The target was a putative pre-16S rRNA nuclease from the Parcubacteria group, possibly a single domain of it: MRYLGIDYGAKRIGVALSDQGGRIAFPKKVISNKGRKTLHSVAMFCDKEKVNAIVLGQSLDYKGKANPIQVAIANWKSKIENLTGLPVHYQSEILTSALAKRSTAKANIDSSAAALILQAYLDKL

The starting binder was a 114-residue nanobody: QVQLVESGGGLVQAEGSLRLSCLVSGDTLSSNYVGWYRQAPGKQREFVARISPDGNADYADSVRGRFTISKDNSKKTLYLQMGSLQPEDTAVYYCRLGRYPAYWGQGTQVTVSS

The two are predicted to dock like this:
């Protein structure tokens, strides 16, 4: 099972990819968010890399309330699910923050937010 | 050109069962994501079930435990076994092949009477 990790931002989208076993996340790239063009570019990347599932960062405050970008994240999730037919899972920011500190200390992983989001999800499988 | 042909739809009473089939032309079923989607009147097409190339199945929450997806690569056929059918399962059911671009069948009608 190969996973794609996404750190969605209004201006840029961070992209990470797992190994084929779905155990270790690697940062891959940061791309400009050009709306529909970027959505289709991510979809083509999923096909090229034979991605089986997408992990999408969920932007919540420390009380678990959605922040303003969460509406855009939810819309993007729906669009990429429809376009690729792949399952998309959220990884919450609260859990990701705790796992990011641990992963940085242990895995010597580059500081890419998408890779940290993806690794946090993979660690709880 | 890849073609997908759904069959097995029809009218069934609530709590009944149906088995849908999707015949996939060409040699593409075994190496691709394949799945079932449905569209009720006035609603958007929604995910029902899918199988990854390595055989892992995934289901929408609304059908988990009632529907079973399977495939037979030698027959080039994707199946959806639907049990415990309810009126809200009434829709046109489509099979889908591939990640991007996707290929779609023309659909088969399933109608569940109360």
């Amino acid at each position: 099972m190969r996973y794609l990790g996404i750190d969605y931002g209004a201006k840029r989208i961070g992209v990470a990819l797992s190994d084929q076993g779905g155990r270790i996340a690697f940062p891959k790239k940061v791309i400009s968010n050009k709306g529909r063009k970027t959505l289709h570019s991510v979809a083509m990347f999923c096909d090229k890399e034979k991605v089986n599932a997408i992990v999408l960062g969920q932007s919540l405050d420390y009380k678990g309330k959605a922040n303003p970008i969460q509406v855009a994240i939810a819309n993007w999730k729906s669009k990429i699910e429809n376009l690729t037919g792949l399952p998309v899972h959220y990884q919450s920011e609260i859990l990701t923050s705790a796992l990011a500190k641990r992963s940085t200390a242990k895995a010597n992983i580059d500081s890419s937010a998408a890779a940290l989001i993806l690794q946090a999800y993979l660690d709880k499988l | 050109q890849v073609q997908l042909v759904e069959s097995g739809g029809g009218l069934v009473q609530a709590e009944g069962s149906l088995r849908l089939s999707c015949l996939v032309s060409g040699d593409t079923l075994s190496s691709n994501y394949v799945g079932w989607y449905r569209q009720a009147p006035g609603k958007q097409r929604e995910f029902v079930a899918r199988i990854s190339p390595d055989g892992n199945a995934d289901y929408a929450d609304s059908v988990r435990g009632r529907f079973t997806i399977s495939k037979d690569n030698s027959k080039k056929t994707l199946y959806l076994q639907m049990g415990s059918l309810q009126p809200e399962d009434t829709a046109v059911y489509y099979c889908r092949l591939g990640r991007y671009p996707a290929y779609w069948g023309q659909g088969t009608q399933v109608t569940v009477s109360s």

The site comprised a target helix bearing His40, Ala43, Met44 and Asp47, the loop through Lys50, Val51 and Asn52, and a second helix ending at Thr84 and leading into Gly85, Leu86 and Pro87. Residues were numbered sequentially along each chain, without an antibody numbering scheme. All structures and binding outcomes were predicted, and nothing was measured. Each swap was made in the nanobody, on the best design so far.

## Trial 1

Arg50Lys and Arg96His were tested together. Arg50, in CDR2, had hydrogen-bonded to the target's Gly85 backbone and packed against Leu86 and Pro87. Arg96, in CDR3, had bonded to the backbone of target Asn82, Leu83 and Thr84.

The variant ranked far lower and had no reliable pose. Helix ends expose carbonyl oxygens that suit arginine's hydrogen-bond donors, which the replacements may have matched poorly.

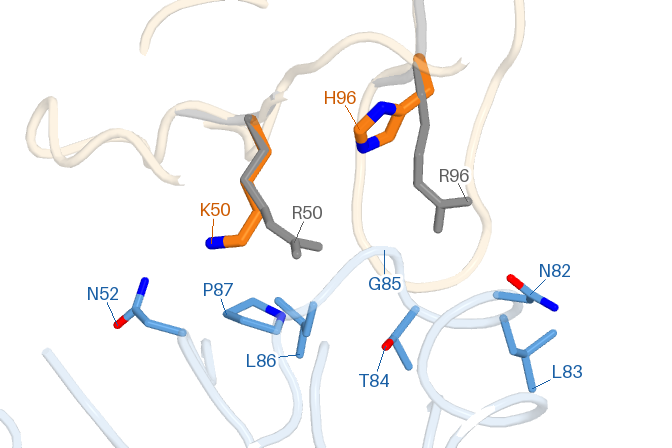
Arg96His and Arg50Lys are overlaid on the earlier pose near target Thr84 and Gly85, with old side chains gray, new ones orange and target residues blue. Only one of the repeated predictions is pictured each time, with dashes for its possible hydrogen bonds; the description keeps to bonds found in a majority of the models.

## Trial 2

Asp58Gly replaced a CDR2 residue that grazed target Pro87. Tyr100Phe removed the hydroxyl from a CDR3 residue that hydrogen-bonded to target His40 and lay against Ala43, Met44 and Leu83.

Predicted binding was much weaker, and the placement uncertain. Phenylalanine cannot make the His40 bond, although added flexibility from glycine could also have contributed.

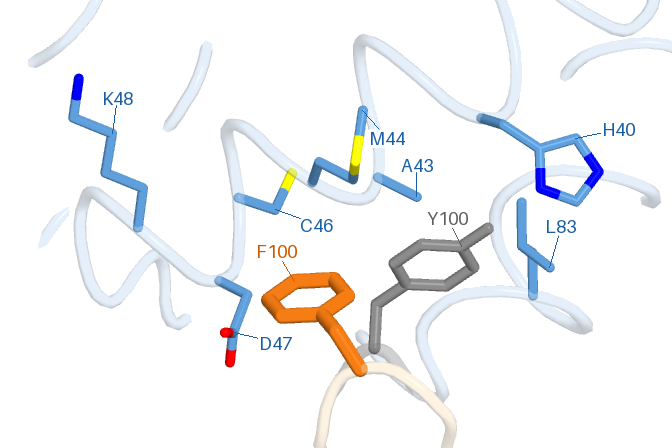
Tyr100Phe is overlaid on the earlier pose beside target His40, Ala43, Met44 and Leu83.

## Trial 3

Arg96Ser alone shortened the side chain that reached the backbone of target Asn82, Leu83 and Thr84.

This swap was expected to hurt greatly, and no dependable complex emerged. Serine was probably too short to cap the helix end, implicating Arg96 as an anchor.

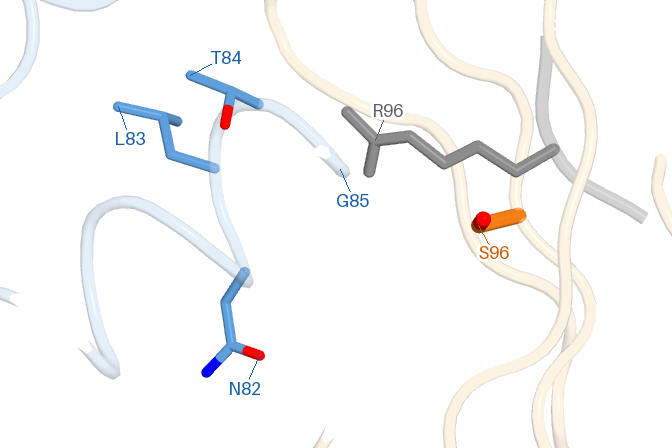
Arg96Ser is shown with target Asn82, Leu83 and Thr84.

## Trial 4

Arg99Ile and Tyr100Leu made neighboring CDR3 residues aliphatic. Arg99 had rested against target Asp47, Lys50 and Leu86 and bonded to the Val51 backbone, while Tyr100 met His40 and its surroundings.

The pair was predicted to impair binding severely, leaving the pose unresolved. Neither new side chain could hydrogen-bond, suggesting that hydrophobic packing alone was insufficient here.

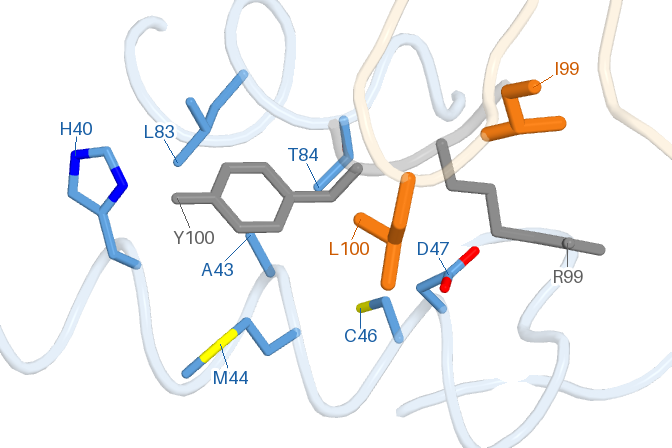
Arg99Ile and Tyr100Leu are overlaid on the earlier pose near target His40, Met44 and Asp47.

## Trial 5

Tyr33Asn accompanied Arg96Gly. Tyr33, in CDR1, had bonded to the target's Asn52 backbone and packed against Asn52 and Leu86, while Arg96 held the helix end.

The design ranked far lower, without a trustworthy pose. Losing Arg96 could have sufficed, so little was learned about asparagine at position 33.

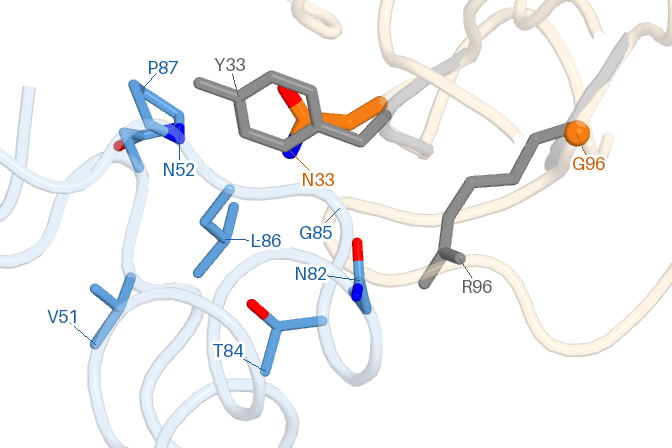
Tyr33Asn and Arg96Gly are overlaid on the earlier pose near target Asn52, Thr84 and Leu86.

## Trial 6

Asn56Leu changed a CDR2 residue with no persistent target contact.

Predicted binding was weaker, and the nanobody could not be placed with confidence. The contacts did not explain this, though the loop's shape may have changed.

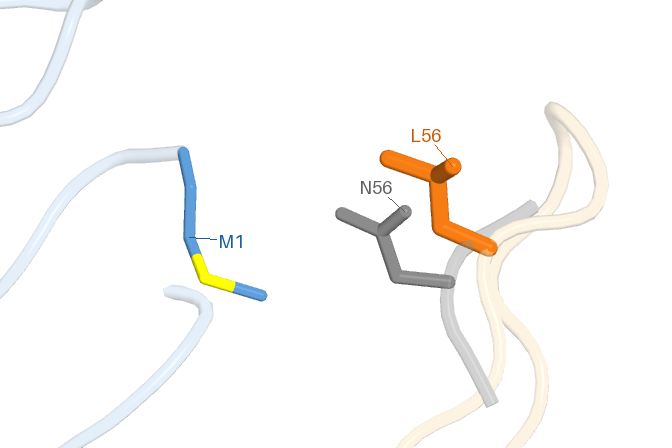
Asn56Leu is shown with target Met1.

## Trial 7

Arg50Lys was paired with Gly98Gln. Arg50 had engaged target Gly85 through Pro87, whereas Gly98, in CDR3, only brushed Thr84.

Together they were expected to hurt badly, and the pose was indeterminate. Lysine may have fitted less well despite retaining the charge, or glutamine may have crowded the loop.

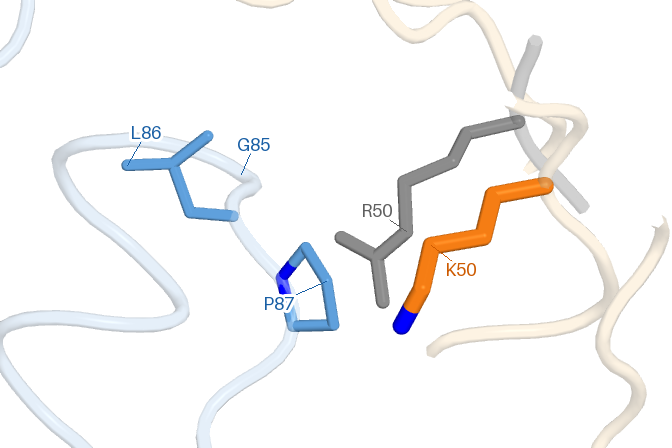
Arg50Lys is shown with target Gly85, Leu86 and Pro87.

## Trial 8

Arg96Gln and Tyr100Trp altered the residues bonded to the target's helix end and His40, respectively.

The variant ranked far lower and lacked a convincing pose. Glutamine offered less reach and no charge, while tryptophan was bulkier and had no hydroxyl; either could have been responsible.

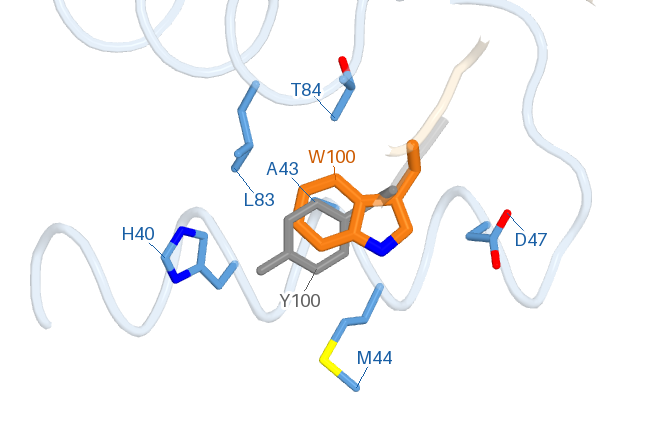
Tyr100Trp is shown with target His40, Ala43, Met44 and Leu83.

## Trial 9

Asn32Tyr in CDR1 and Pro101Leu in CDR3 replaced residues that made no lasting contact with the target.

Predicted binding was stronger, and this became the best design so far, with both swaps carried forward. Leu101 packed against target Met44 and Asp47, and the backbones of Tyr100 and Leu101 hydrogen-bonded to Asp47. Tyr32 still lacked steady contact. Replacing proline frees a backbone NH, a plausible partner for aspartate, but neither swap was tested alone.

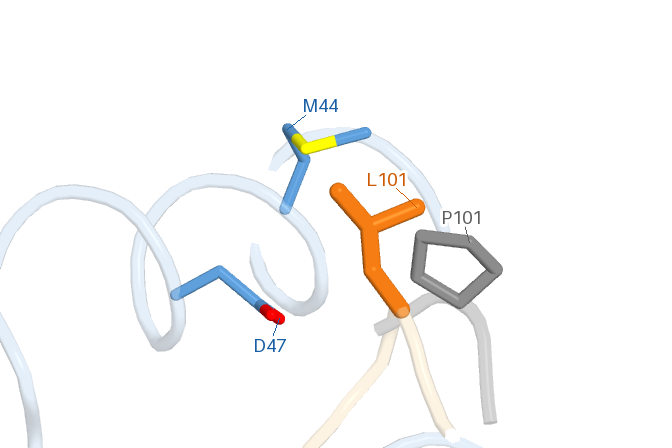
Pro101Leu is shown with target Met44 and Asp47.

## Trial 10

Tyr33Trp enlarged a residue touching target Asn52, Leu86 and now Pro87. Tyr100Ser removed the ring lying among target His40, Ala43, Met44 and Leu83.

The combination was predicted to impair binding sharply, with no settled pose. Serine probably could neither fill that patch nor reach His40, and tryptophan may have added crowding.

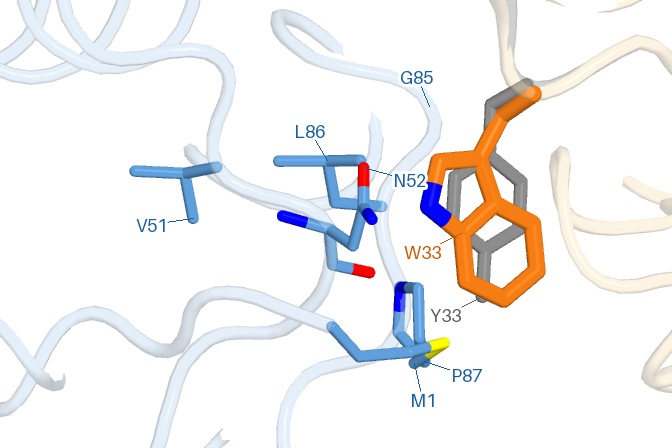
Tyr33Trp is overlaid on the earlier pose near target Asn52, Leu86 and Pro87.

## Trial 11

Tyr33Arg was combined with Asp54Ser. Tyr33 had bonded to the target's Asn52 backbone, and Asp54, in CDR2, had packed against target Met1.

This design ranked far lower, and its placement was unreliable. A long, charged side chain may have suited the surface around Leu86 poorly, but an effect of losing Asp54 could not be excluded.

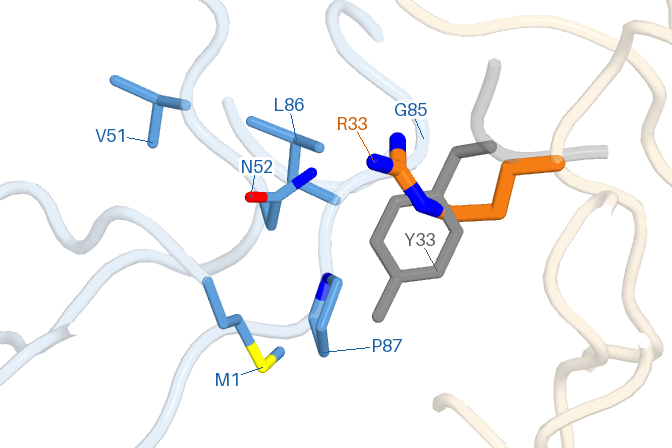
Tyr33Arg is shown with target Met1, Asn52 and Leu86.

## Trial 12

Tyr33Thr alone put a small, branched residue in place of the ring contacting target Asn52, Leu86 and Pro87.

Predicted binding was much stronger, and the swap was retained in the best design so far. Thr33 hydrogen-bonded to both the backbone and side chain of target Asn52, involved its own backbone, and still packed against Leu86. The backbone of binder Ser31 also bonded to Asn52, and binder Ser52 and Pro53 settled against target Met1, although Leu101 lost contact with Met44. The smaller residue probably let CDR1 and CDR2 approach more closely.

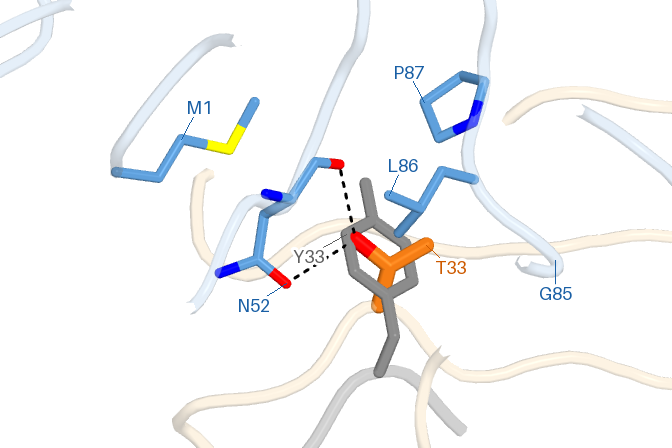
Tyr33Thr is shown with target Met1, Asn52 and Leu86.

## Trial 13

Tyr32Phe removed the hydroxyl from a residue that only skimmed target Asn52.

The variant ranked about the same and was not adopted. Phe32 remained marginal to the interface, suggesting that the hydroxyl was dispensable. Binder Arg96 exchanged its backbone partner Thr84 for Asn82. Binder Arg99 gained a salt bridge to target Asp47 and a backbone bond to Thr84, but lost packing against Cys46 and Lys50.

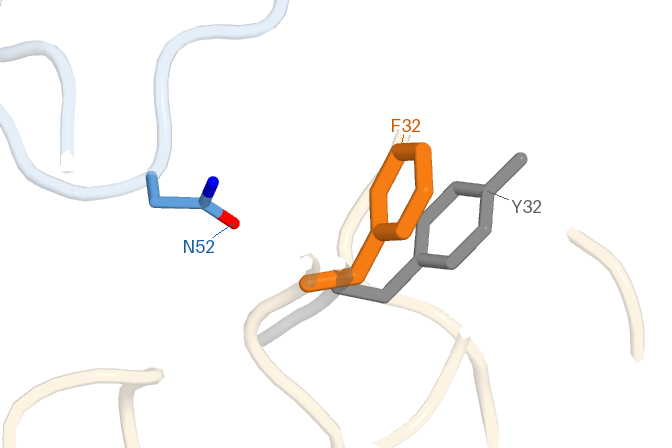
Tyr32Phe is shown with target Asn52.

## Trial 14

Gly98Glu added an acid where the binder lightly touched target Thr84. Tyr100Gly removed the side chain contacting target His40, Ala43, Met44 and Leu83.

The swaps were expected to hurt greatly, and no credible pose was found. Vacating the Tyr100 patch was a likely cause, perhaps compounded by negative charge near the helix-end carbonyls.

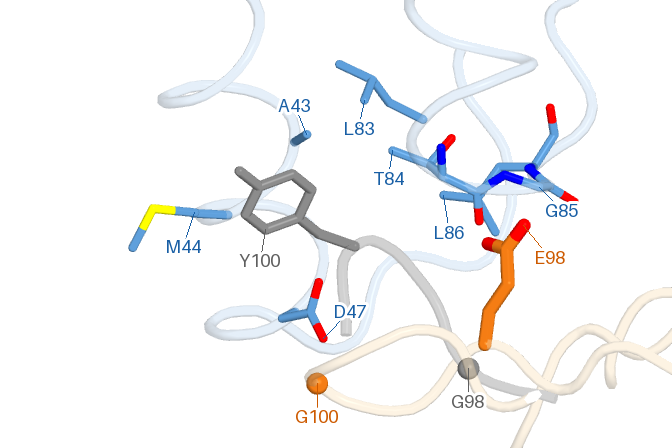
Tyr100Gly and Gly98Glu are overlaid on the earlier pose near target Ala43, Met44, Leu83 and Thr84.

## Trial 15

Tyr32Arg placed a positive charge at the position grazing target Asn52.

Predicted binding was far weaker, with the pose in doubt. So slight a contact did not explain the drop. Since asparagine, tyrosine and phenylalanine had been accommodated, arginine's charge or length may have disturbed the loops.

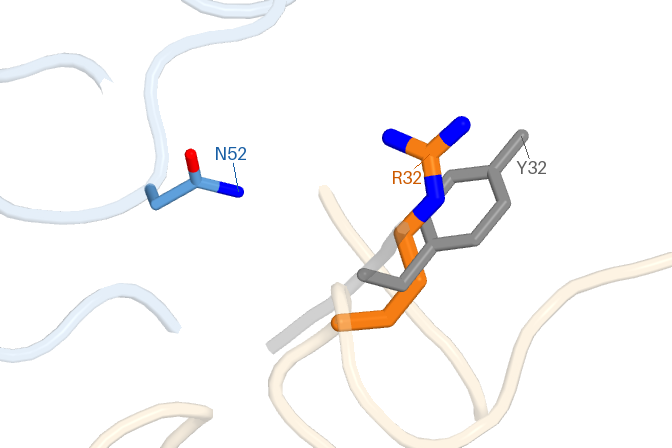
Tyr32Arg is shown with target Asn52.

## Trial 16

Arg96Glu reversed the charge of the residue bonded to the target's Leu83 and Thr84 backbone. Leu101Tyr enlarged the residue that packed against and bonded to target Asp47.

The variant ranked far lower and yielded no secure pose. Glutamate could not donate hydrogen bonds to carbonyls, which may have sufficed regardless of Tyr101.

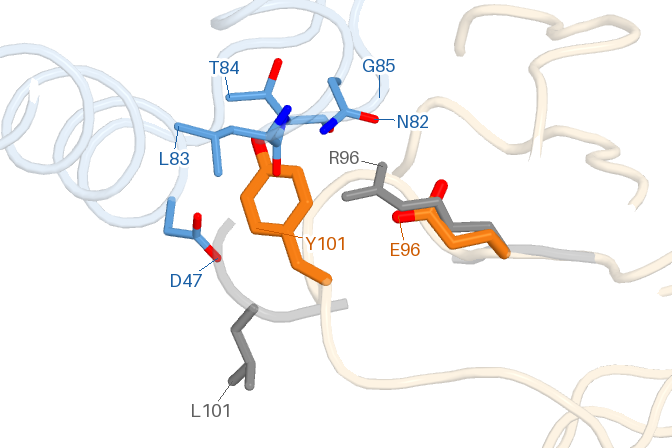
Leu101Tyr and Arg96Glu are overlaid on the earlier pose near target Asp47, Leu83 and Thr84.

## Final design

The overall best came from trial 12 and carried Asn32Tyr, Tyr33Thr and Pro101Leu. It ranked far higher than the start, and its interface was predicted with confidence.

Its sequence was: QVQLVESGGGLVQAEGSLRLSCLVSGDTLSSYTVGWYRQAPGKQREFVARISPDGNADYADSVRGRFTISKDNSKKTLYLQMGSLQPEDTAVYYCRLGRYLAYWGQGTQVTVSS

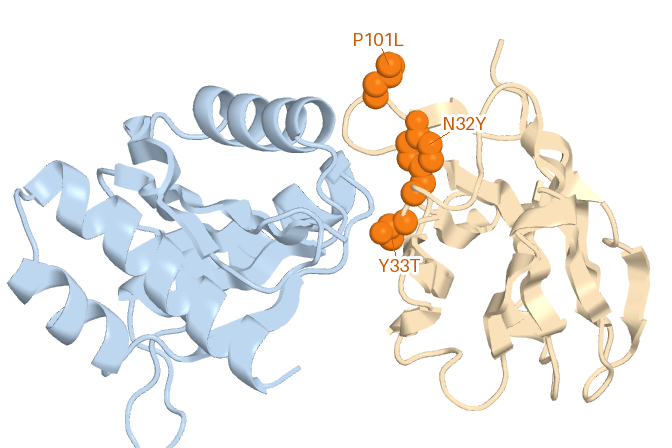
The whole final complex is shown with the target pale blue, the binder pale orange and the side chains that differ from the start as orange spheres.

## What the target wants

The predictions favored a small, hydrogen-bonding threonine at binder position 33, against target Asn52 and Leu86, and an arginine at 96 to cap the helix at target Leu83 and Thr84. These preferences were each supported by a single swap.

Evidence from paired swaps favored keeping binder Tyr100 for target His40 and the adjacent hydrophobic patch, Arg99 along target Cys46 to Asn52, and Arg50 against target Gly85 to Pro87. It also favored leucine at binder position 101, with a backbone NH available to target Asp47. Binder Ser52, Pro53 and Asp54 completed the modelled interface at target Met1.

The predictions argued against arginine at binder position 32, leucine at 56 and replacing Arg96. Less certainly, they disfavored replacing Tyr100, adding a side chain at Gly98, or placing tryptophan or arginine at 33.